Interviewer: The target is immunity protein 35 of a polymorphic toxin system from the Terrabacteria group, possibly just one domain. Its sequence is: MASPPESTKTSLRQRLLARARERWPQLATVNVRHHGAFAYITGELADGTTLPLMRLRYTGSARDWGFAIYRASHEDYENSILPSGYPFGTPQEALDCACGLYLNDTTAWLKPPTN

The starting design is a 74-residue minibinder: SLFKNMKFPPEFQGAFQFFVHLLYLVPGYEKWSEEEYEKFLEKNREKLIKIVGSDEAFEEFKRRFLEKLREARQ

Co-folded model of the target and the binder:
Amino acid sequence: MASPPESTKTSLRQRLLARARERWPQLATVNVRHHGAFAYITGELADGTTLPLMRLRYTGSARDWGFAIYRASHEDYENSILPSGYPFGTPQEALDCACGLYLNDTTAWLKPPTN
Amino acid sequence: SLFKNMKFPPEFQGAFQFFVHLLYLVPGYEKWSEEEYEKFLEKNREKLIKIVGSDEAFEEFKRRFLEKLREARQ
């Protein structure tokens, strides 16, 4: 699997930070660590707590990433399905899914996809 | 995985995926009895009702989930 280009890494971080500011004010920031085709996303709470959230797999597009949720039960990542019903989506869709779970906000899970 | 072959009607797909994600927070869920799964569904009733839309829909989702759990375990 090819790694994302540097412009895509920058875009990913910018999209996640923008969405966090817009929707997830509990997060002081979002951190992204890249390794190969994978991006590992953690959030940081105002009190300094670090929340592992998700792993995104680069698919060749800055807009569409393979989704894996962090599993606290196993301390690992599991490929899973977004609320859209798809195993891939935008960085914003992925962040909403992970934060809806870890920050206990079910509004991120309302409605199946219209398409 | 225990949930890989579970299939739900479209109206329950969101609740199913959400509930599976909730289970990922709890060590040992794979070994739970049916009673423990039911208890966890009830603990999360209010959240699941917001997704499925009503108490009646929640009860149907719970019944279906427990049925599919039994099928998966033979």

Where do they meet?

Designer: The binder's first two helices and the loop between them face a mixed surface. The target offers hydrophobic residues such as Ile69, Leu101 and Trp109, flanked by polar ones such as Ser73, His74 and Asn104. All structures and binding effects here are computed estimates, awaiting experimental confirmation.

Interviewer: The first round changes the binder's tyrosine 24 to alanine. Does that favour or disfavour binding?

Designer: It strongly disfavours predicted binding. Tyr24, in the first helix, lies against the target's Ile69, Arg71 and Glu78, with backbone hydrogen bonds to Ala72 and Ser73. Alanine yields no reliable pose, probably because the ring's packing is lost. The starting design remains our baseline, the best so far.

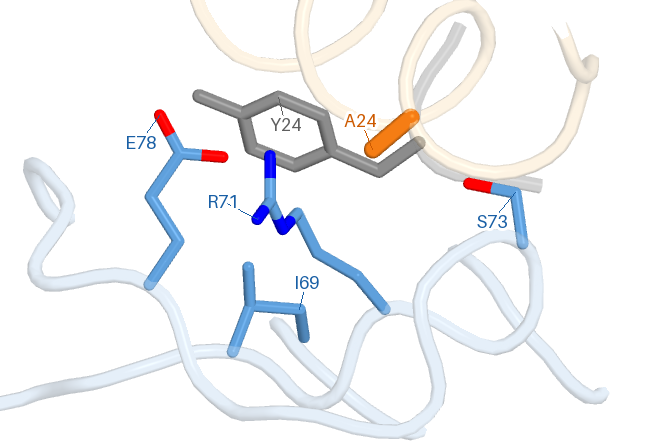
Tyrosine 24 to alanine, old side chain gray and new orange, with target Ile69, Arg71, Ser73 and Glu78 in blue. These views use one predicted model apiece and draw its polar contacts as dashes; the text goes by what most predictions agree on, which may be fewer bonds.

Interviewer: In which direction does glutamate 30 to histidine push binding?

Designer: Steeply downward, as modelled. Glu30, in the binder's loop, only grazes target His74, yet the variant cannot be placed with confidence. So faint a contact doesn't explain so large a loss.

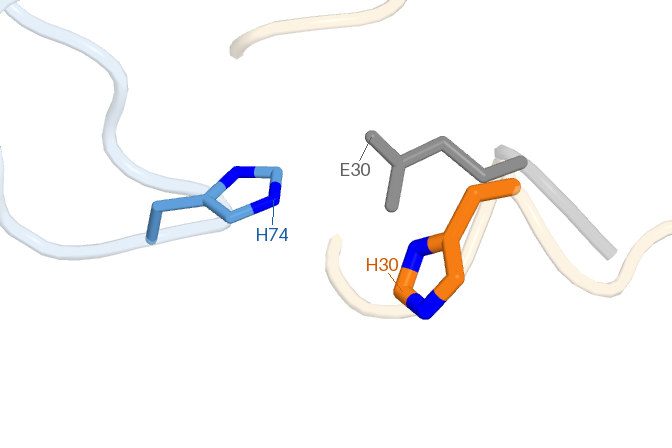
Glutamate 30 to histidine, beside target His74.

Interviewer: True or false: tyrosine 24 to aspartate would outperform the baseline.

Designer: False, it is predicted to fall far short, with no dependable pose. Aspartate probably cannot cover target Ile69 and Arg71 as the ring does, and it may repel Glu78.

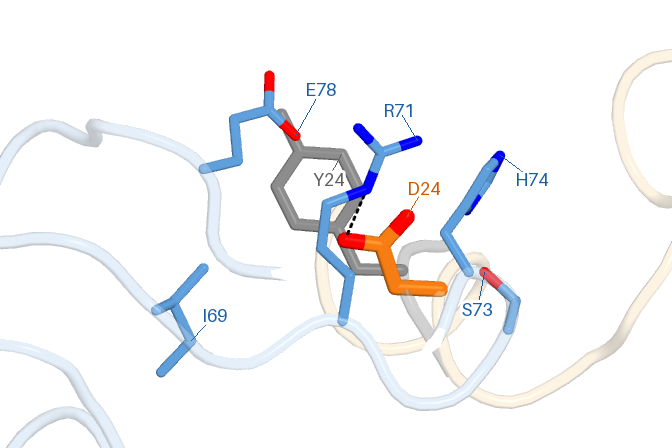
Tyrosine 24 to aspartate, with target Ile69, Arg71, Ser73, His74 and Glu78.

Interviewer: Is binding lower or higher after tyrosine 29 to serine?

Designer: Much lower, by the prediction. The binder's Tyr29 rests on target Ser73 and His74, whereas the serine variant's placement is uncertain. Serine keeps a hydroxyl, so the ring's size and reach seem to matter.

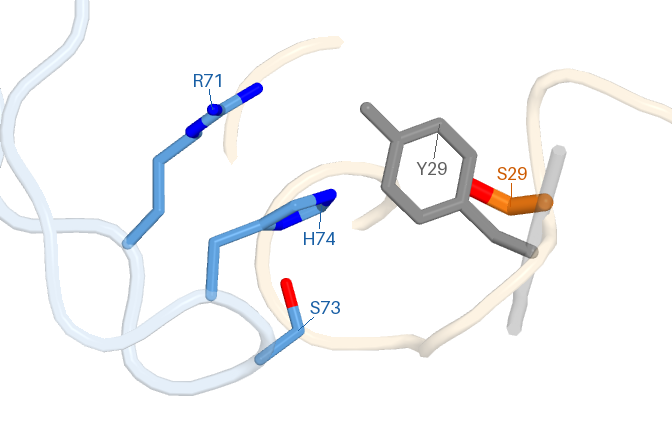
Tyrosine 29 to serine, near target Arg71, Ser73 and His74.

Interviewer: What is your verdict on tyrosine 24 to arginine: help, hindrance or neither?

Designer: A large predicted hindrance. No convincing pose replaces tyrosine's fit against target Ile69, Arg71 and Glu78. Arginine could in principle pair with that glutamate, but length and charge apparently cannot stand in for the ring.

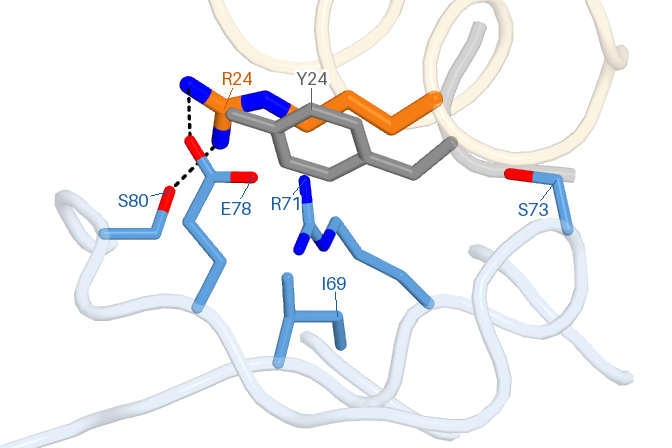
Tyrosine 24 to arginine, with target Ile69, Arg71, Ser73, Glu78 and Ser80.

Interviewer: Does leucine 25 to phenylalanine enhance binding?

Designer: No, it sharply reduces modelled binding. Leu25, in the binder's first helix, nestles against target Leu101 and Tyr102. Phenylalanine is hydrophobic too, but leaves the pose unresolved, perhaps because a broad, rigid ring doesn't fit.

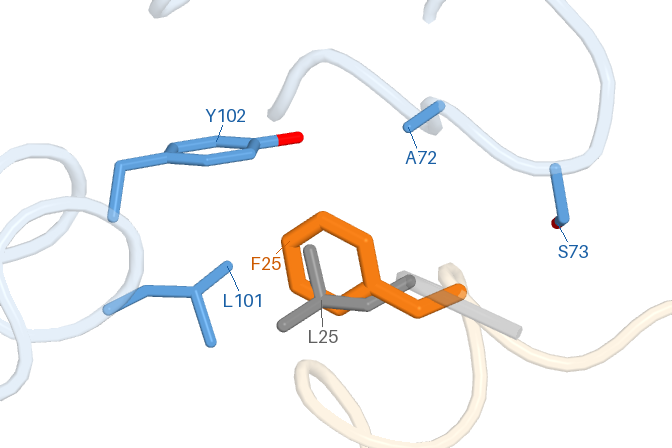
Leucine 25 to phenylalanine, with target Ala72, Ser73, Leu101 and Tyr102.

Interviewer: Tell me whether glutamate 30 to threonine favours or disfavours binding.

Designer: It disfavours binding in the prediction. Glutamate's light touch on target His74 gives way to no lasting contact. Since histidine also loses here, the acidic group may be a useful partner for that target residue.

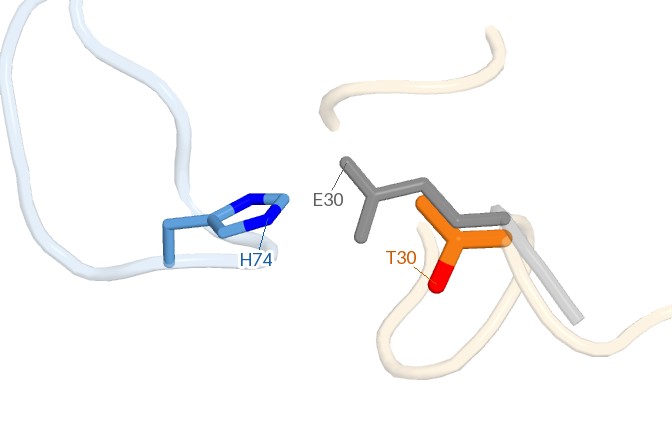
Glutamate 30 to threonine, beside target His74.

Interviewer: Which way does histidine 21 to asparagine move binding?

Designer: Far downward, as computed. From the binder's first helix, His21 contacts target Ile69, Leu101 and Trp109 and hydrogen-bonds to Ser80. Asparagine gives no trustworthy pose, and is probably too small and polar for those hydrophobic neighbours.

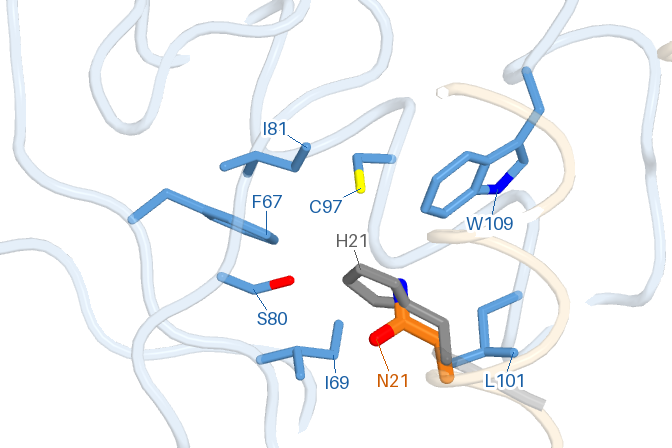
Histidine 21 to asparagine, among target Phe67, Ile69, Ser80, Ile81, Cys97, Leu101 and Trp109.

Interviewer: True or false: glutamine 17 to methionine would beat the baseline.

Designer: False, it is expected to underperform. Either side chain reaches from the first helix to target Ile81 and Trp109, so the contacts leave the loss unexplained.

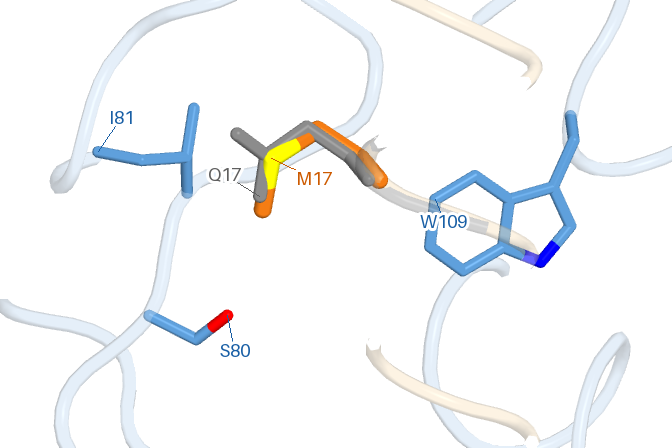
Glutamine 17 to methionine, near target Ser80, Ile81 and Trp109.

Interviewer: Is binding lower or higher after histidine 21 to phenylalanine?

Designer: Higher, in the model. Phenylalanine gives up the hydrogen bond to target Ser80 but still touches it, keeps Ile69, Leu101 and Trp109, and adds Phe67 and Cys97. Filling this largely hydrophobic pocket appears to be worth more than the polar bond. This variant becomes the baseline.

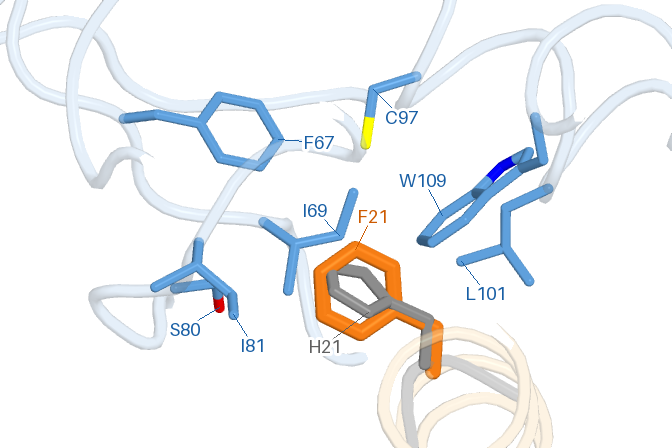
Histidine 21 to phenylalanine, among target Phe67, Ile69, Ser80, Ile81, Cys97, Leu101 and Trp109.

Interviewer: The next round changes lysine 47 to serine. A help, a hindrance or neither?

Designer: A hindrance to predicted binding. Lys47, in the binder's second helix, hydrogen-bonds to target Asn104 and leans on Thr106. Serine merely brushes that threonine and seems too short to keep the bond.

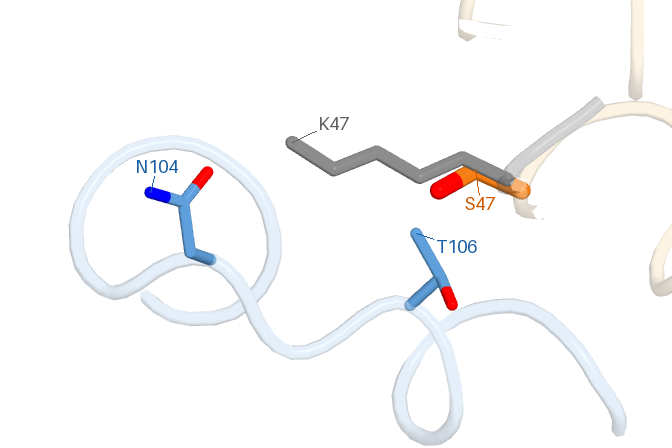
Lysine 47 to serine, with target Asn104 and Thr106.

Interviewer: Does leucine 25 to arginine enhance binding?

Designer: No, it reduces computed binding. Arginine keeps leucine's contacts with target Leu101 and Tyr102, adding hydrogen bonds to Asn104 and the Leu101 backbone. Those contacts alone don't explain a loss, though stripping water from its bulky charged group may cost more than the bonds return.

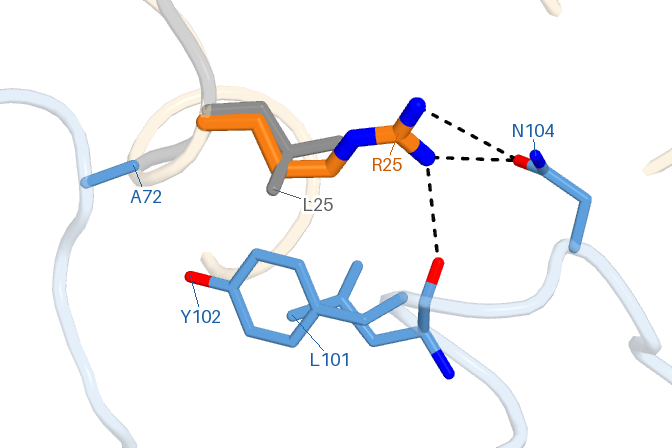
Leucine 25 to arginine, with target Ala72, Leu101, Tyr102 and Asn104.

Interviewer: Does tyrosine 29 to histidine favour or disfavour binding?

Designer: It heavily disfavours modelled binding. Tyrosine's seat on target Ser73 and His74 gives way to an uncertain pose, as with serine. A smaller, more polar ring apparently isn't enough.

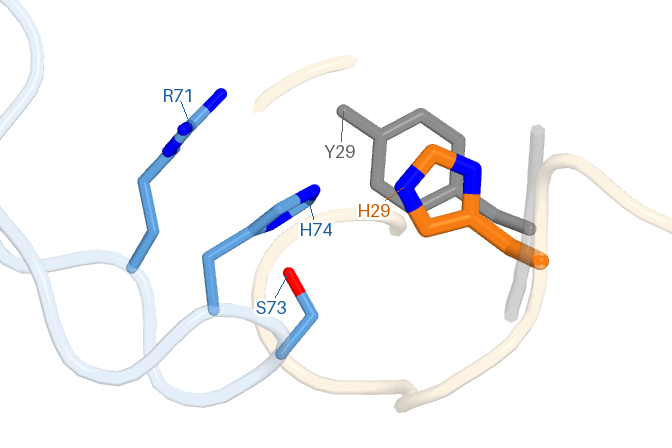
Tyrosine 29 to histidine, near target Arg71, Ser73 and His74.

Interviewer: In which direction does tyrosine 24 to asparagine push binding?

Designer: Sharply downward, the prediction says, and no reliable pose emerges. Small, acidic, basic and now neutral polar replacements all lose, suggesting that target Ile69, Arg71 and Glu78 suit tyrosine's broad face.

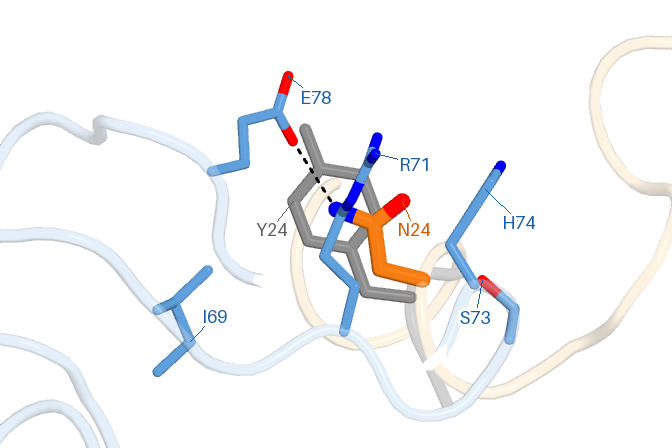
Tyrosine 24 to asparagine, with target Ile69, Arg71, Ser73, His74 and Glu78.

Interviewer: True or false: lysine 50 to isoleucine would outperform the baseline.

Designer: True, it is predicted to bind better. Lys50, in the binder's second helix, scarcely meets target Thr106 and Leu110. Isoleucine settles against both, and binder Ile51 gains contact with Thr106. A branched hydrocarbon probably matches the threonine's methyl group and the leucine better than a mobile, charged chain does. The substitution joins Phe21 in the baseline.

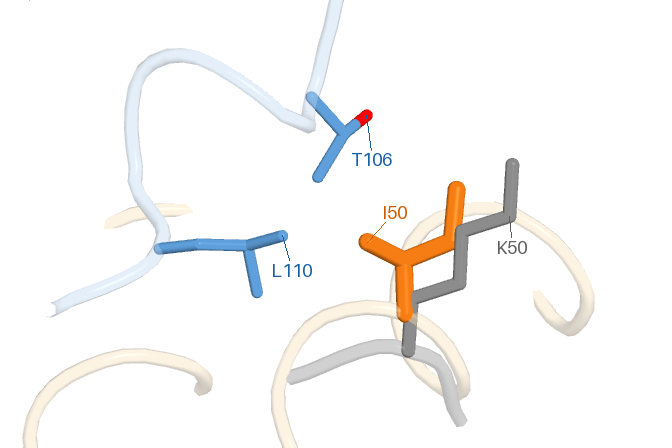
Lysine 50 to isoleucine, with target Thr106 and Leu110.

Interviewer: Is binding lower or higher after proline 27 to isoleucine?

Designer: Far lower, as computed. Pro27, in the binder's loop, sits against target Ser73, while the variant has no credible placement. Proline restricts the backbone, so it may hold the loop in a shape that fits.

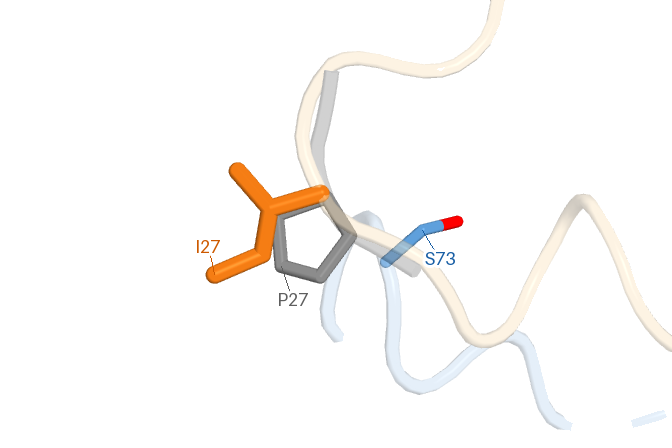
Proline 27 to isoleucine, with the variant laid onto the earlier design's pose beside target Ser73.

Interviewer: What is your verdict on glycine 14 to lysine?

Designer: A large help to predicted binding. Gly14, in the binder's first helix, hardly reaches target Trp109. Lysine lies against Pro83 and Trp109 and hydrogen-bonds to that tryptophan's backbone, while binder Ile50 picks up target Thr107. Lysine seems to use both its parts, the hydrocarbon stem for packing and the amine for bonding. It is carried into the baseline.

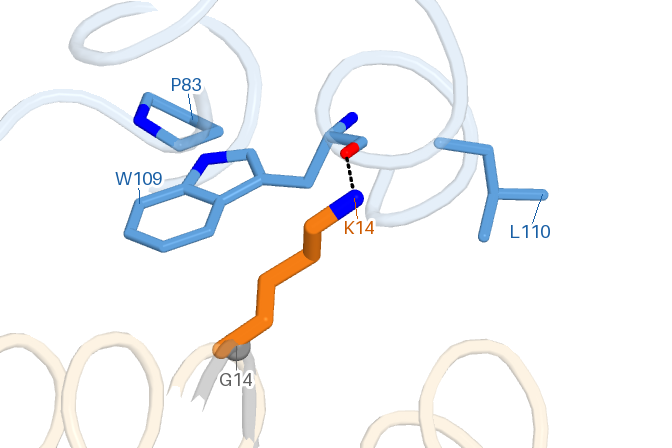
Glycine 14 to lysine, with target Pro83, Trp109 and Leu110.

Interviewer: Does leucine 25 to lysine enhance binding?

Designer: No, modelled binding is essentially unaltered. Like arginine, lysine retains contact with target Leu101 and Tyr102 and adds hydrogen bonds to Asn104 and the Leu101 backbone. With this slimmer chain, the bonds may just offset the cost of partly burying a charge. The baseline keeps leucine.

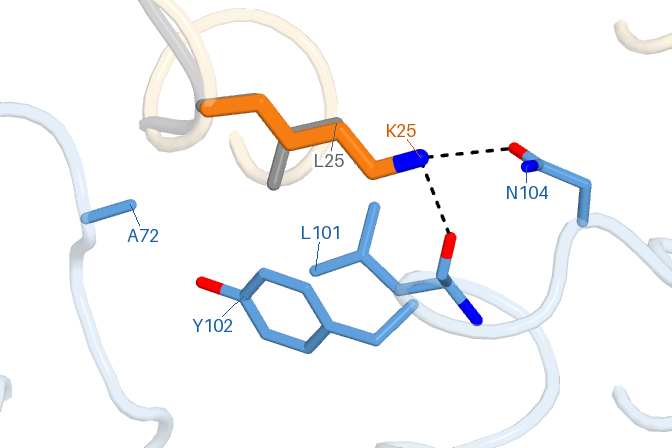
Leucine 25 to lysine, with target Ala72, Leu101, Tyr102 and Asn104.

Interviewer: Does isoleucine 51 to histidine favour or disfavour binding?

Designer: It disfavours predicted binding. Isoleucine, in the second helix, contacts target Thr106, whereas histidine meets Trp109. Binder Phe18 gains target Pro83, but binder Lys14 loses its packing against Pro83 and Trp109 and its hydrogen bond. Histidine may be displacing a more valuable neighbour, and the baseline stands.

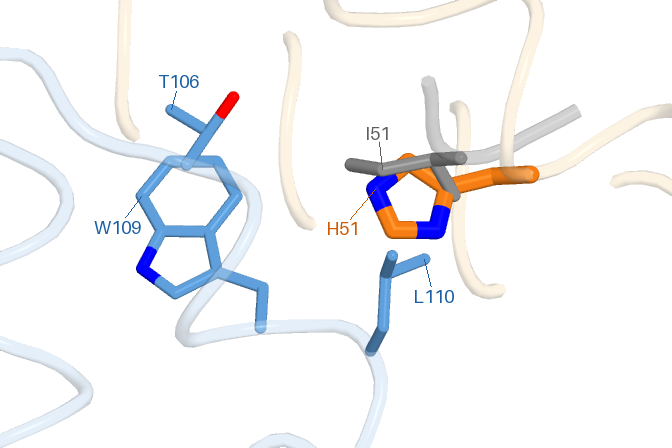
Isoleucine 51 to histidine, with target Thr106, Trp109 and Leu110.

Interviewer: Which design ranks best overall?

Designer: The one combining histidine 21 to phenylalanine, lysine 50 to isoleucine and glycine 14 to lysine. It is predicted to bind far better than the start, with a confidently modelled interface. Its sequence is: SLFKNMKFPPEFQKAFQFFVFLLYLVPGYEKWSEEEYEKFLEKNREKLIIIVGSDEAFEEFKRRFLEKLREARQ

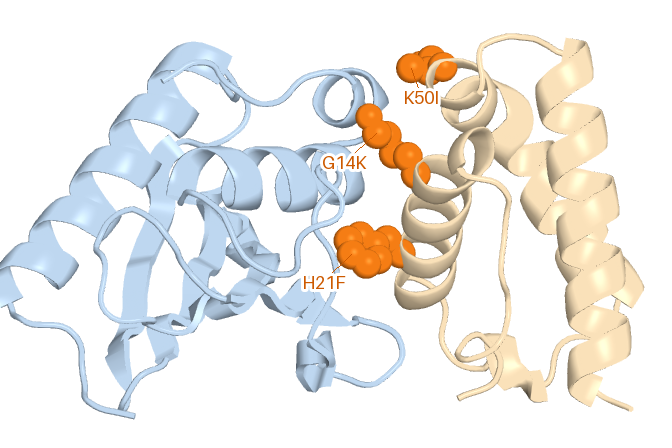
The whole final complex, target pale blue and binder pale orange, with side chains that differ from the start as orange spheres.

Interviewer: What does this target want from a binder?

Designer: In the binder's first helix, the predictions favour Phe21 filling the hydrophobic pocket, Tyr24 lying across target Ile69, Arg71 and Glu78, and Lys14 reaching the backbone of target Trp109. Glutamine is preferred to methionine at 17. Position 25 accepts leucine or lysine, but fares worse with arginine and much worse with phenylalanine.

In the binder's loop, they favour rigid Pro27, aromatic Tyr29 and acidic Glu30, which hydrogen-bonds to target His74 in the final model. In the second helix, they favour long, polar Lys47 facing target Asn104, and isoleucines at 50 and 51 around target Thr106.

They argue against shrinking the binder's rings at 21, 24 or 29, replacing the loop's proline, or adding a contact at the expense of Lys14. Extra hydrogen bonds alone don't ensure better predicted binding: every gain here comes with new packing against the target.